# A minibinder on a MAGE domain surface

The surface this binder covers is a patch of helices and loops, largely hydrophobic and edged with charged side chains, on a MAGE domain-containing protein from Neognathae. The binder has 94 residues in three helices. Every structure and effect described here is a model's prediction, untested by experiment.

Target sequence: MGLLLVILSFIFMKGNSVKDSAVWEFLHRLRVYPGKQHSVFGDVRKLVTEEFVRQKYLEITPIPLTDPPEFKYQWGPRAQKETSKMDVLKFVAKDPTFWASQYAEAQGRC

Starting binder: SDEEEEEAKELFLIVVALIFILLALVKQFKKIARKGKNEEEKEEIKRMLRNFLSVLGEEFSEYKKIADELDDEDAESLSERIKKVKKAVKEVLQ

Co-folded model of the target and the binder:
């Protein structure tokens, strides 16, 4: 699914964890609006908050000591199993020197 | 600066995501066109293509401002990807 790959790429670029608000701000810049049916993506709010989480592609956890409670997204175990960080880099980047820290992480376990 | 580098990477991803959205819409249009009918759905996709193409131009312009400051070679690669997607979109819109 194309939307999933875009969201996984965003999370990876932001350091493997990203606030819920940042995900929605990013999607808003792509003219992807919660509460509207998108002809390509359908119900994006449901996909991101429910289906991708339920299917273990995304993991949502609360950020401690926040009031009101804030949440963050990370790659879920299914995304980690099925998607490599190298595949994400092939999708988004052509220049390994500009993305050197991401390439090092994608190639190694360090 | 490191902050400008992070902004450039974020803008780069936004532009890449917009290219992907445009390609997905072109693919969806071609799938619907093969089925024949449904002019309303075709026109909806054309409207979305025009909108996202405009957004792509705006976001790439912002990216280039930062990339020029950083002497970033990725701008040329991205420009080539944009040219390809624009060609595919224009074939649909004509």
């Amino acid at each position: 699914m194309g939307l999933l790959l875009v969201i996984l790429s965003f999370i990876f670029m932001k350091g493997n964890s990203v606030k819920d608000s940042a995900v929605w701000e990013f999607l808003h810049r792509l003219r992807v609006y919660p509460g509207k049916q998108h002809s390509v993506f359908g119900d994006v709010r449901k996909l991101v908050t429910e289906e991708f989480v339920r299917q273990k592609y995304l993991e949502i956890t609360p950020i401690p000591l926040t009031d009101p409670p804030e949440f963050k997204y990370q790659w879920g175990p299914r995304a980690q199993k099925e998607t490599s960080k190298m595949d994400v880099l092939k999708f988004v980047a052509k220049d390994p020197t500009f993305w050197a820290s991401q390439y090092a992480e994608a190639q190694g376990r360090c | 600066s490191d902050e400008e580098e992070e902004e450039a990477k974020e803008l780069f991803l936004i532009v890449v995501a917009l290219i992907f959205i445009l390609l997905a819409l072109v693919k969806q249009f071609k799938k619907i066109a093969r089925k024949g009918k449904n002019e309303e759905e075709k026109e909806e996709i054309k409207r979305m293509l025009r909108n996202f193409l405009s957004v792509l131009g705006e976001e790439f312009s912002e990216y280039k401002k930062i990339a020029d400051e950083l002497d970033d070679e990725d701008a040329e690669s991205l420009s080539e990807r944009i040219k390809k997607v624009k060609k595919a979109v224009k074939e649909v819109l004509q």

Each mutant is built from the best design so far and compared with it. All mutations are in the binder.

## Helix 1, from target F98 to target V40

If we make L11I and Q28H, do we lose affinity? No, predicted affinity is kept. Both lie in helix 1, where I11 grazes target R29 as leucine did and H28 takes over glutamine's place against target V40. Two contacts from binder D72 and D74 disappear without evident cost. The starting design stays.

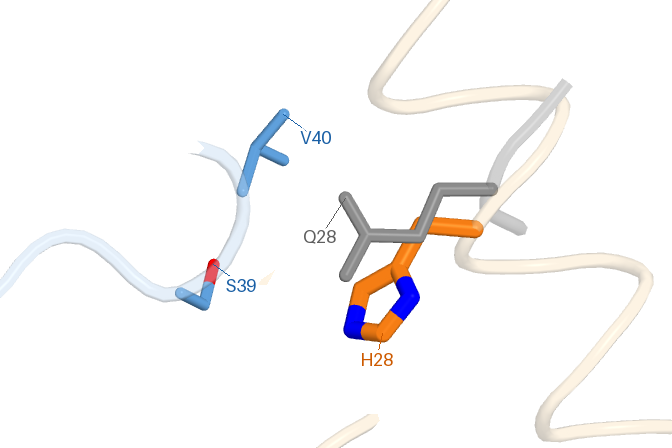
Q28H beside target S39 and V40, with the old side chain gray, the new one orange and target residues blue. In every panel, a dashed line is a polar contact in that particular model; a bond that most other predictions lack is treated as absent in the text.

Could K9N, E58L and R81Y weaken the interaction? Yes, they likely weaken it, and the model cannot place the mutant reliably. Binder K9 originally lies against target M13, F98 and W99 and hydrogen-bonds to Q102 and the F98 backbone. In helix 2, E58 pairs with target R31, and in helix 3, R81 bonds to the backbone of target F91. Asparagine may be too short to replace lysine, and leucine cannot form a salt bridge, but no single cause is isolated.

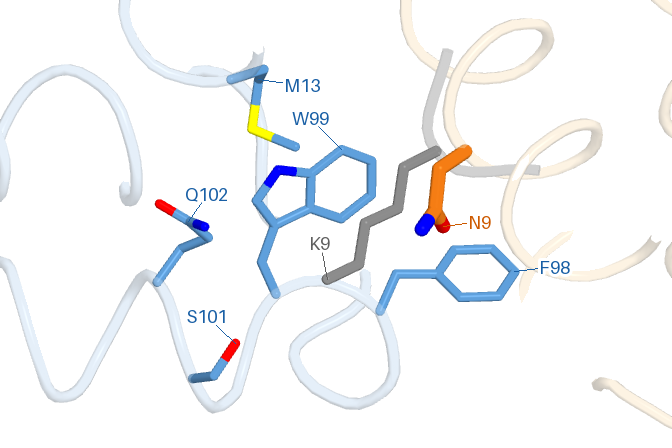
K9N with target M13, F98, W99, S101 and Q102.

Does the V16M, Q28Y mutant bind less well than the best design so far? Yes, it is predicted to, and its position on the target is uncertain. Before mutation, V16 sits against target F91 and Q28 against target V40. Both replacements are larger, so crowding at either site is plausible.

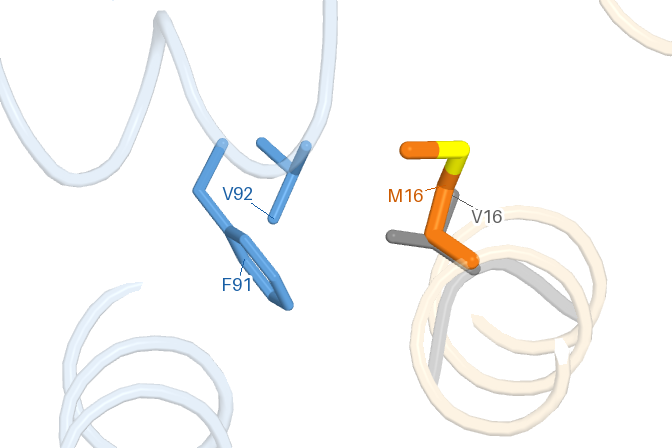
V16M near target F91 and V92.

Suppose E5F and Q28M were introduced. What would happen to binding? Probably little change at all. F5, near the start of helix 1, rests on target F98 as glutamate did, and M28 still meets target V40. Binder K9 loses its contact with target M13 and its bond to the F98 backbone. Extra hydrophobicity at these outer positions brings no evident gain, and neither mutation is kept.

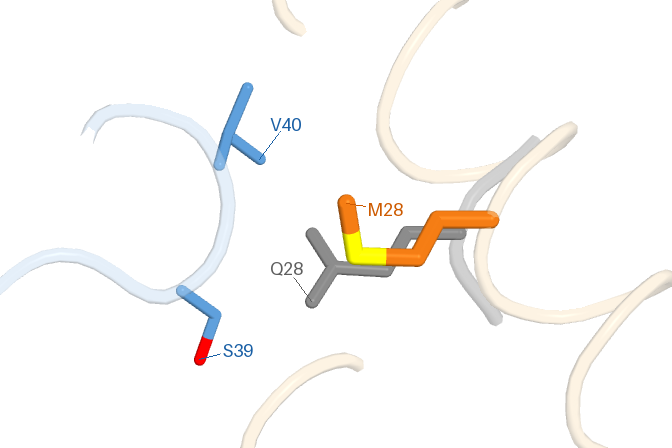
Q28M next to target S39 and V40.

## The polar rim and the V40 loop

If we make E10Q, L18E, E59V and R81K, do we lose affinity? No, modelled affinity holds. In helix 1, Q10 gives up glutamate's salt bridge to target K14 and its packing on M13, while E18 still lies against target L30. V59 loses the bridge to target R29, and K81 the bond to the target F91 backbone. These polar links thus appear dispensable in this design, which remains unchanged.

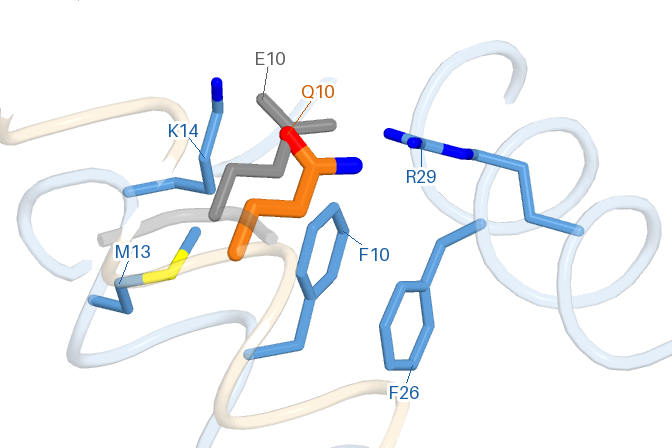
E10Q among target F10, M13, K14, F26 and R29.

Could E5R and L25W weaken the interaction? Unlikely; it should stay similar. R5 keeps the contact with target F98 despite the reversed charge, and W25, late in helix 1, replaces leucine against target V40. Both sites seem open enough for large side chains, but neither mutation is carried forward.

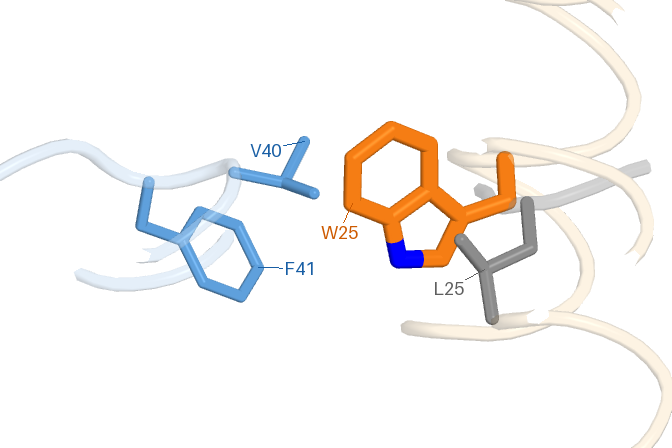
L25W beside target V40 and F41.

Does the mutant with E5F, V55Y, E59W and R81F bind less well? Yes, the model predicts weaker binding and finds no dependable placement. E5F was tolerated earlier, as was losing the polar bonds of E59 and R81. Suspicion therefore falls on the added bulk, perhaps in helix 2, where V55 and E59 originally meet target R31 and R29, or at position 81 beside target F91.

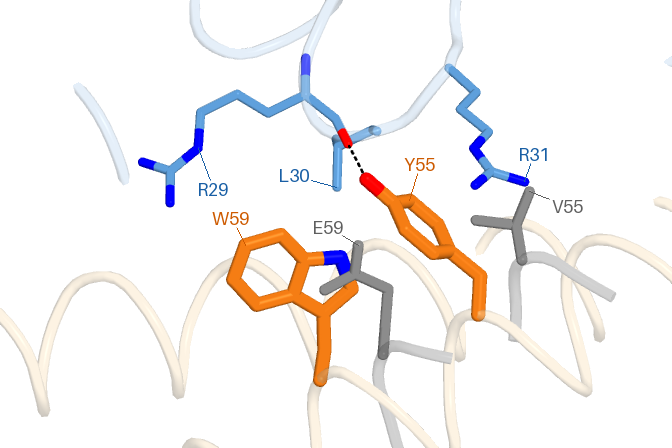
V55Y and E59W with target R29, L30 and R31.

## Helix 1 beside target K14 and G2

Suppose E10D and A24F were introduced. What would happen to binding? It would likely improve. The shorter D10 keeps the salt bridge to target K14 but leaves M13. A24 only brushed target V40, whereas F24 lies on target G2, whose lack of a side chain may leave room for a ring. Binder E7 now pairs with target R29, and binder L13 trades target S9 for K14 and W99, though binder K9 loses M13 and Q102. The credit cannot be divided, and both mutations enter the best design so far.

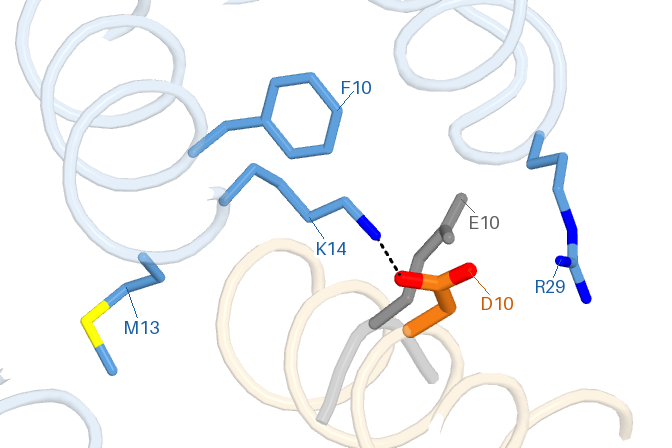
E10D with target F10, M13, K14 and R29.

If we make E6W and L18Y, do we lose affinity? Yes, predicted affinity falls. Binder E6 bridges to target K14, but W6 lies on target E25 and R29 instead. Y18 keeps leucine's contact with target L30 and adds a hydrogen bond to its backbone. Meanwhile, binder E7 loses target R29 and binder A17 loses target F26. The rings may gain their contacts by pushing helix 1 out of a better position.

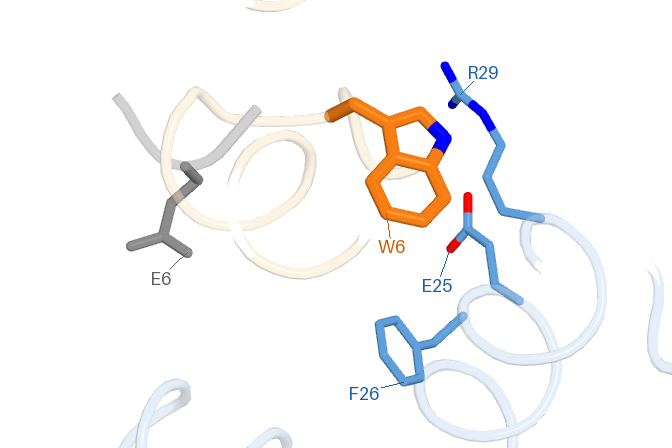
E6W near target E25, F26 and R29, with the old binder laid onto the new pose.

Could D10N and E44I weaken the interaction? Yes, they likely weaken it greatly. N10 reduces the salt bridge with target K14 to a hydrogen bond, and I44 in helix 2 pulls back from target S39. Binder K9 also loses target W99, and binder F12 loses target V92. The missing charge may matter, but E10Q was tolerated in the starting design, so charge alone is an incomplete explanation.

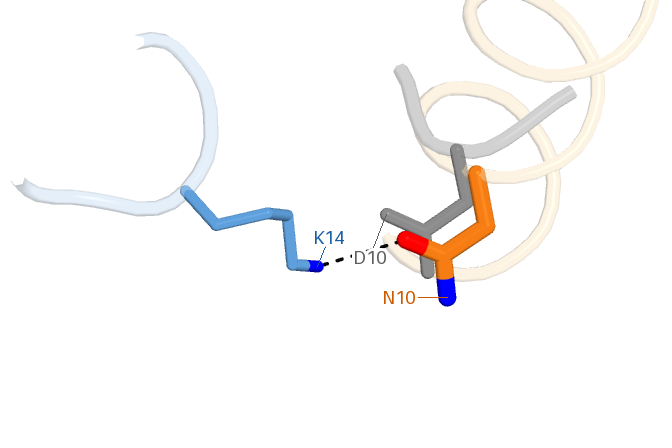
D10N facing target K14.

Does the mutant with E7R, F12M, L13A and F24M bind less well? Yes, far less well by prediction. R7 loses the bridge to target R29, itself a positive residue. M12 leaves target V92 and A93 for F98, keeping W99. Where L13 reached target M13, K14 and W99, alanine reaches only M13. M24 retains target G2 and adds F41, but binder V16 loses target F91. Thinner packing in the middle of helix 1 is a plausible cause, though all four changes come together.

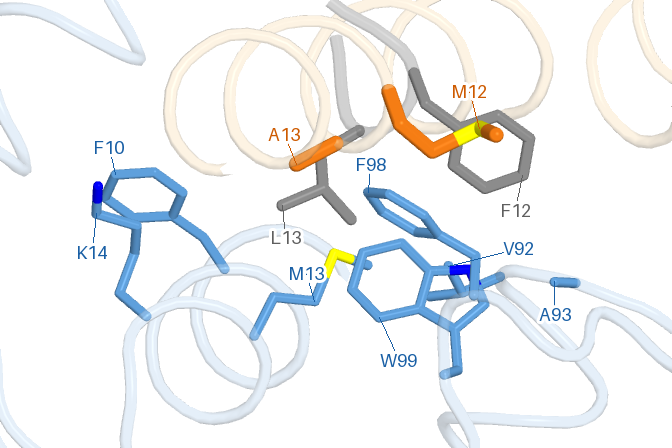
L13A and F12M among target F10, M13, K14, V92, A93, F98 and W99.

## The hydrophobic middle and its borders

Suppose F20G and V55A were introduced. What would happen to binding? It would likely strengthen. In helix 1, F20 lay against target G2, L5, V6 and F91, while glycine only skims F91. A55 still meets target R31, now joined there by binder F52, though binder E7 and L13 lose some partners. The contacts do not explain the gain, particularly as glycine tends to destabilize helices; less bulk may let the binder settle better. Both mutations are kept.

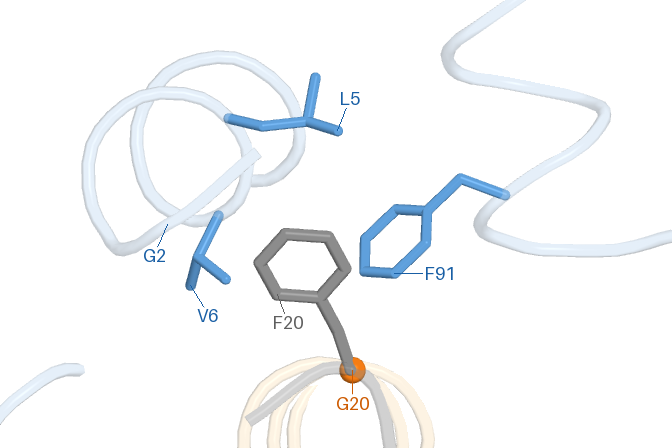
F20G with target G2, L5, V6 and F91.

If we make I14V, M48A and D68K, do we lose affinity? No, we are predicted to gain it. V14 holds target F26 and R29 with one carbon fewer. In helix 2, A48 gives up most of methionine's contact with target V40 and F41, and position 68 has no lasting partner before or after. Binder L13 regains target K14 and W99, and binder F52 moves from target R31 to H38. Smaller side chains may again ease the fit, and all three mutations go forward.

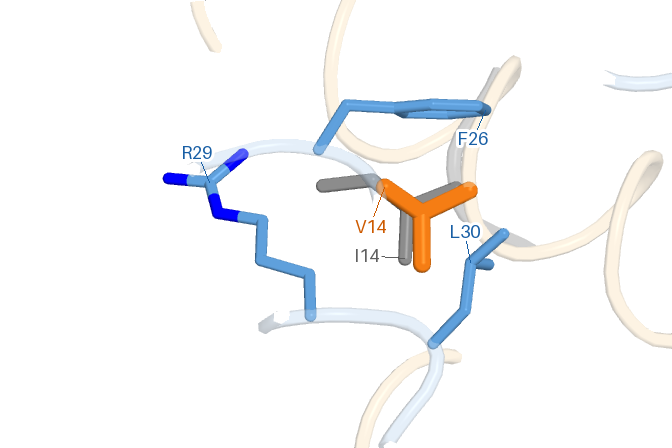
I14V against target F26, R29 and L30.

Could E6K, F24L and D74Q weaken the interaction? Unlikely; it should remain much the same. K6 drops what is now only a faint contact with target K14. L24 still covers target G2, so a ring seems unnecessary there. Q74, in helix 3, removes a negative charge near target D95 without evident benefit. None is adopted.

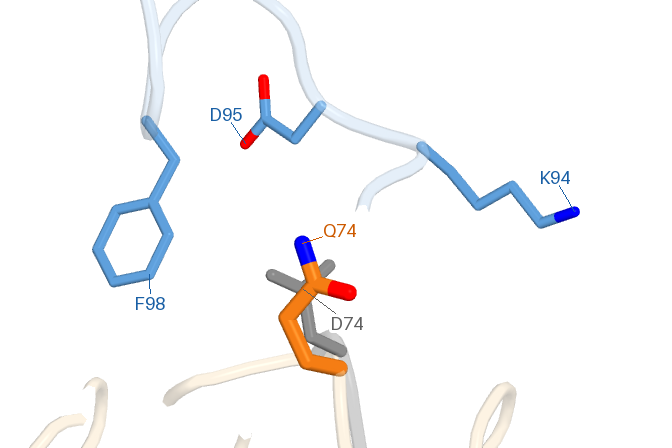
D74Q near target K94, D95 and F98.

Does the mutant with E5I, I21L, E44K and R47K bind less well? No, it is expected to bind better. I21 only grazed target V6, L30 and F41, whereas leucine, branching farther from the backbone, settles against V6 and F41. K44 turns a light touch on target S39 into packing and a backbone hydrogen bond. K47 newly brushes S39, and I5 stays as marginal to target F98 as glutamate was. Positions 21 and 44 are the likeliest contributors, and all four mutations are kept.

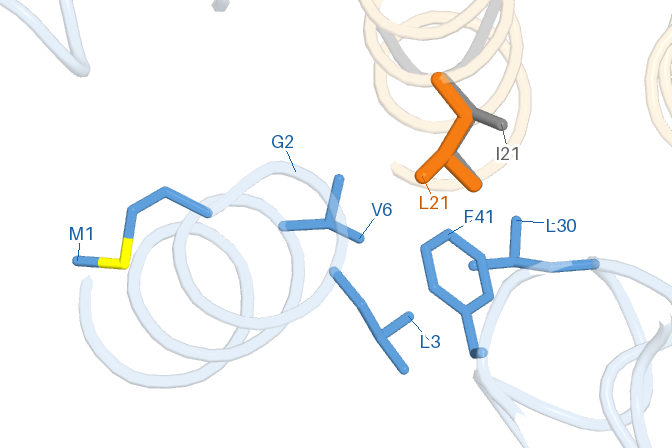
I21L among target M1, G2, L3, V6, L30 and F41.

Suppose V14S, A17D, L21F and K47Q were introduced. What would happen to binding? It would probably weaken severely, and the model offers no trustworthy arrangement. Binder A17 normally nestles among target V6, F26 and L30, where burying aspartate's charge should be costly. Serine may also weaken the packing of V14 on target F26 and R29, and phenylalanine may crowd the site of L21 at target V6 and F41. K47 had little contact to lose. These explanations cannot be separated.

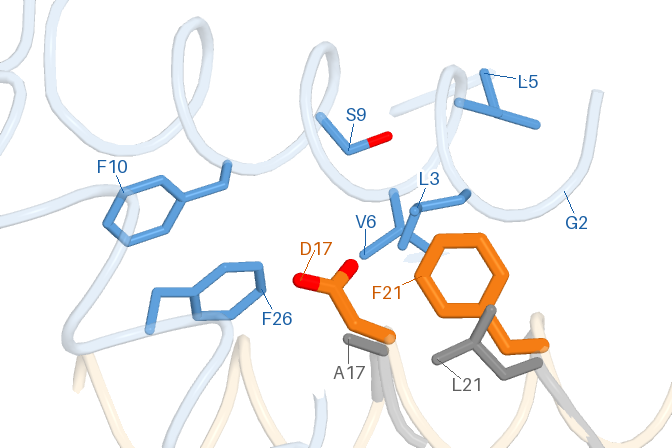
L21F and A17D with target G2, L3, L5, V6, S9, F10 and F26, the mutant laid onto the earlier design's pose.

If we make S54E, S77D and I82V, do we lose affinity? No, computed affinity is about the same. Positions 54 in helix 2 and 82 in helix 3 stay clear of the target. D77 rests against target K94, which serine only grazed, and binder D74 bonds to the K94 backbone. These additions at the edge bring no clear advantage and are not kept.

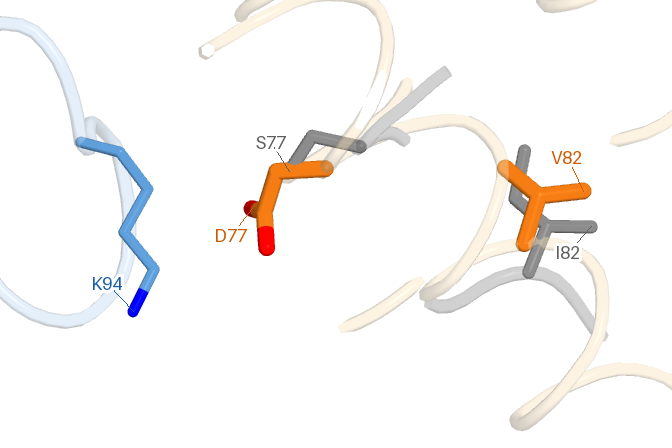
S77D and I82V, with target K94.

## The whole interface

The best design overall carries E5I, E10D, I14V, F20G, I21L, A24F, E44K, R47K, M48A, V55A and D68K. It is predicted to bind far better than the starting design, with a confidently modelled interface.

Final binder: SDEEIEEAKDLFLVVVALIGLLLFLVKQFKKIARKGKNEEEKEKIKKALRNFLSALGEEFSEYKKIAKELDDEDAESLSERIKKVKKAVKEVLQ

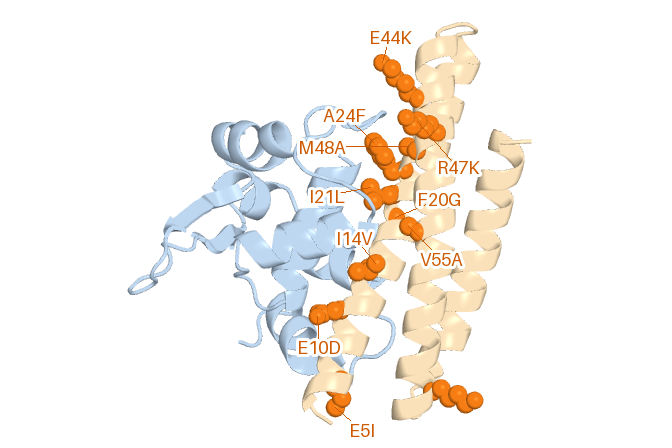
The final complex, with the target pale blue, the binder pale orange and side chains that differ from the start as orange spheres.

The predictions favor a close-fitting hydrophobic stripe along helix 1. Binder F12, L13 and V16 cover target V92, M13, W99 and F91, with the long chain of binder K9 against target F98 and W99. A modest hydrophobic residue at 14 and alanine at 17 suit the patch of target V6, F26 and L30. Leucine at 21 reaches target V6 and F41, while phenylalanine or leucine at 24 covers target G2.

Around this stripe, the favored design places acids at 7, 10, 58 and 59 against target R29, K14 and R31, although some salt bridges appear dispensable. Binder K44 meets target S39, and binder F52 lies on target V32, H38 and F41. Small residues at 20, 48 and 55 accompany predicted gains, while position 5 accepts varied chemistry.

The predictions discourage charge at 17, shortening 9 or 13, combining asparagine at 10 with isoleucine at 44, and adding several aromatic rings at once. Because every mutation is tested alongside others, these preferences are firmer for the combinations than for any one residue.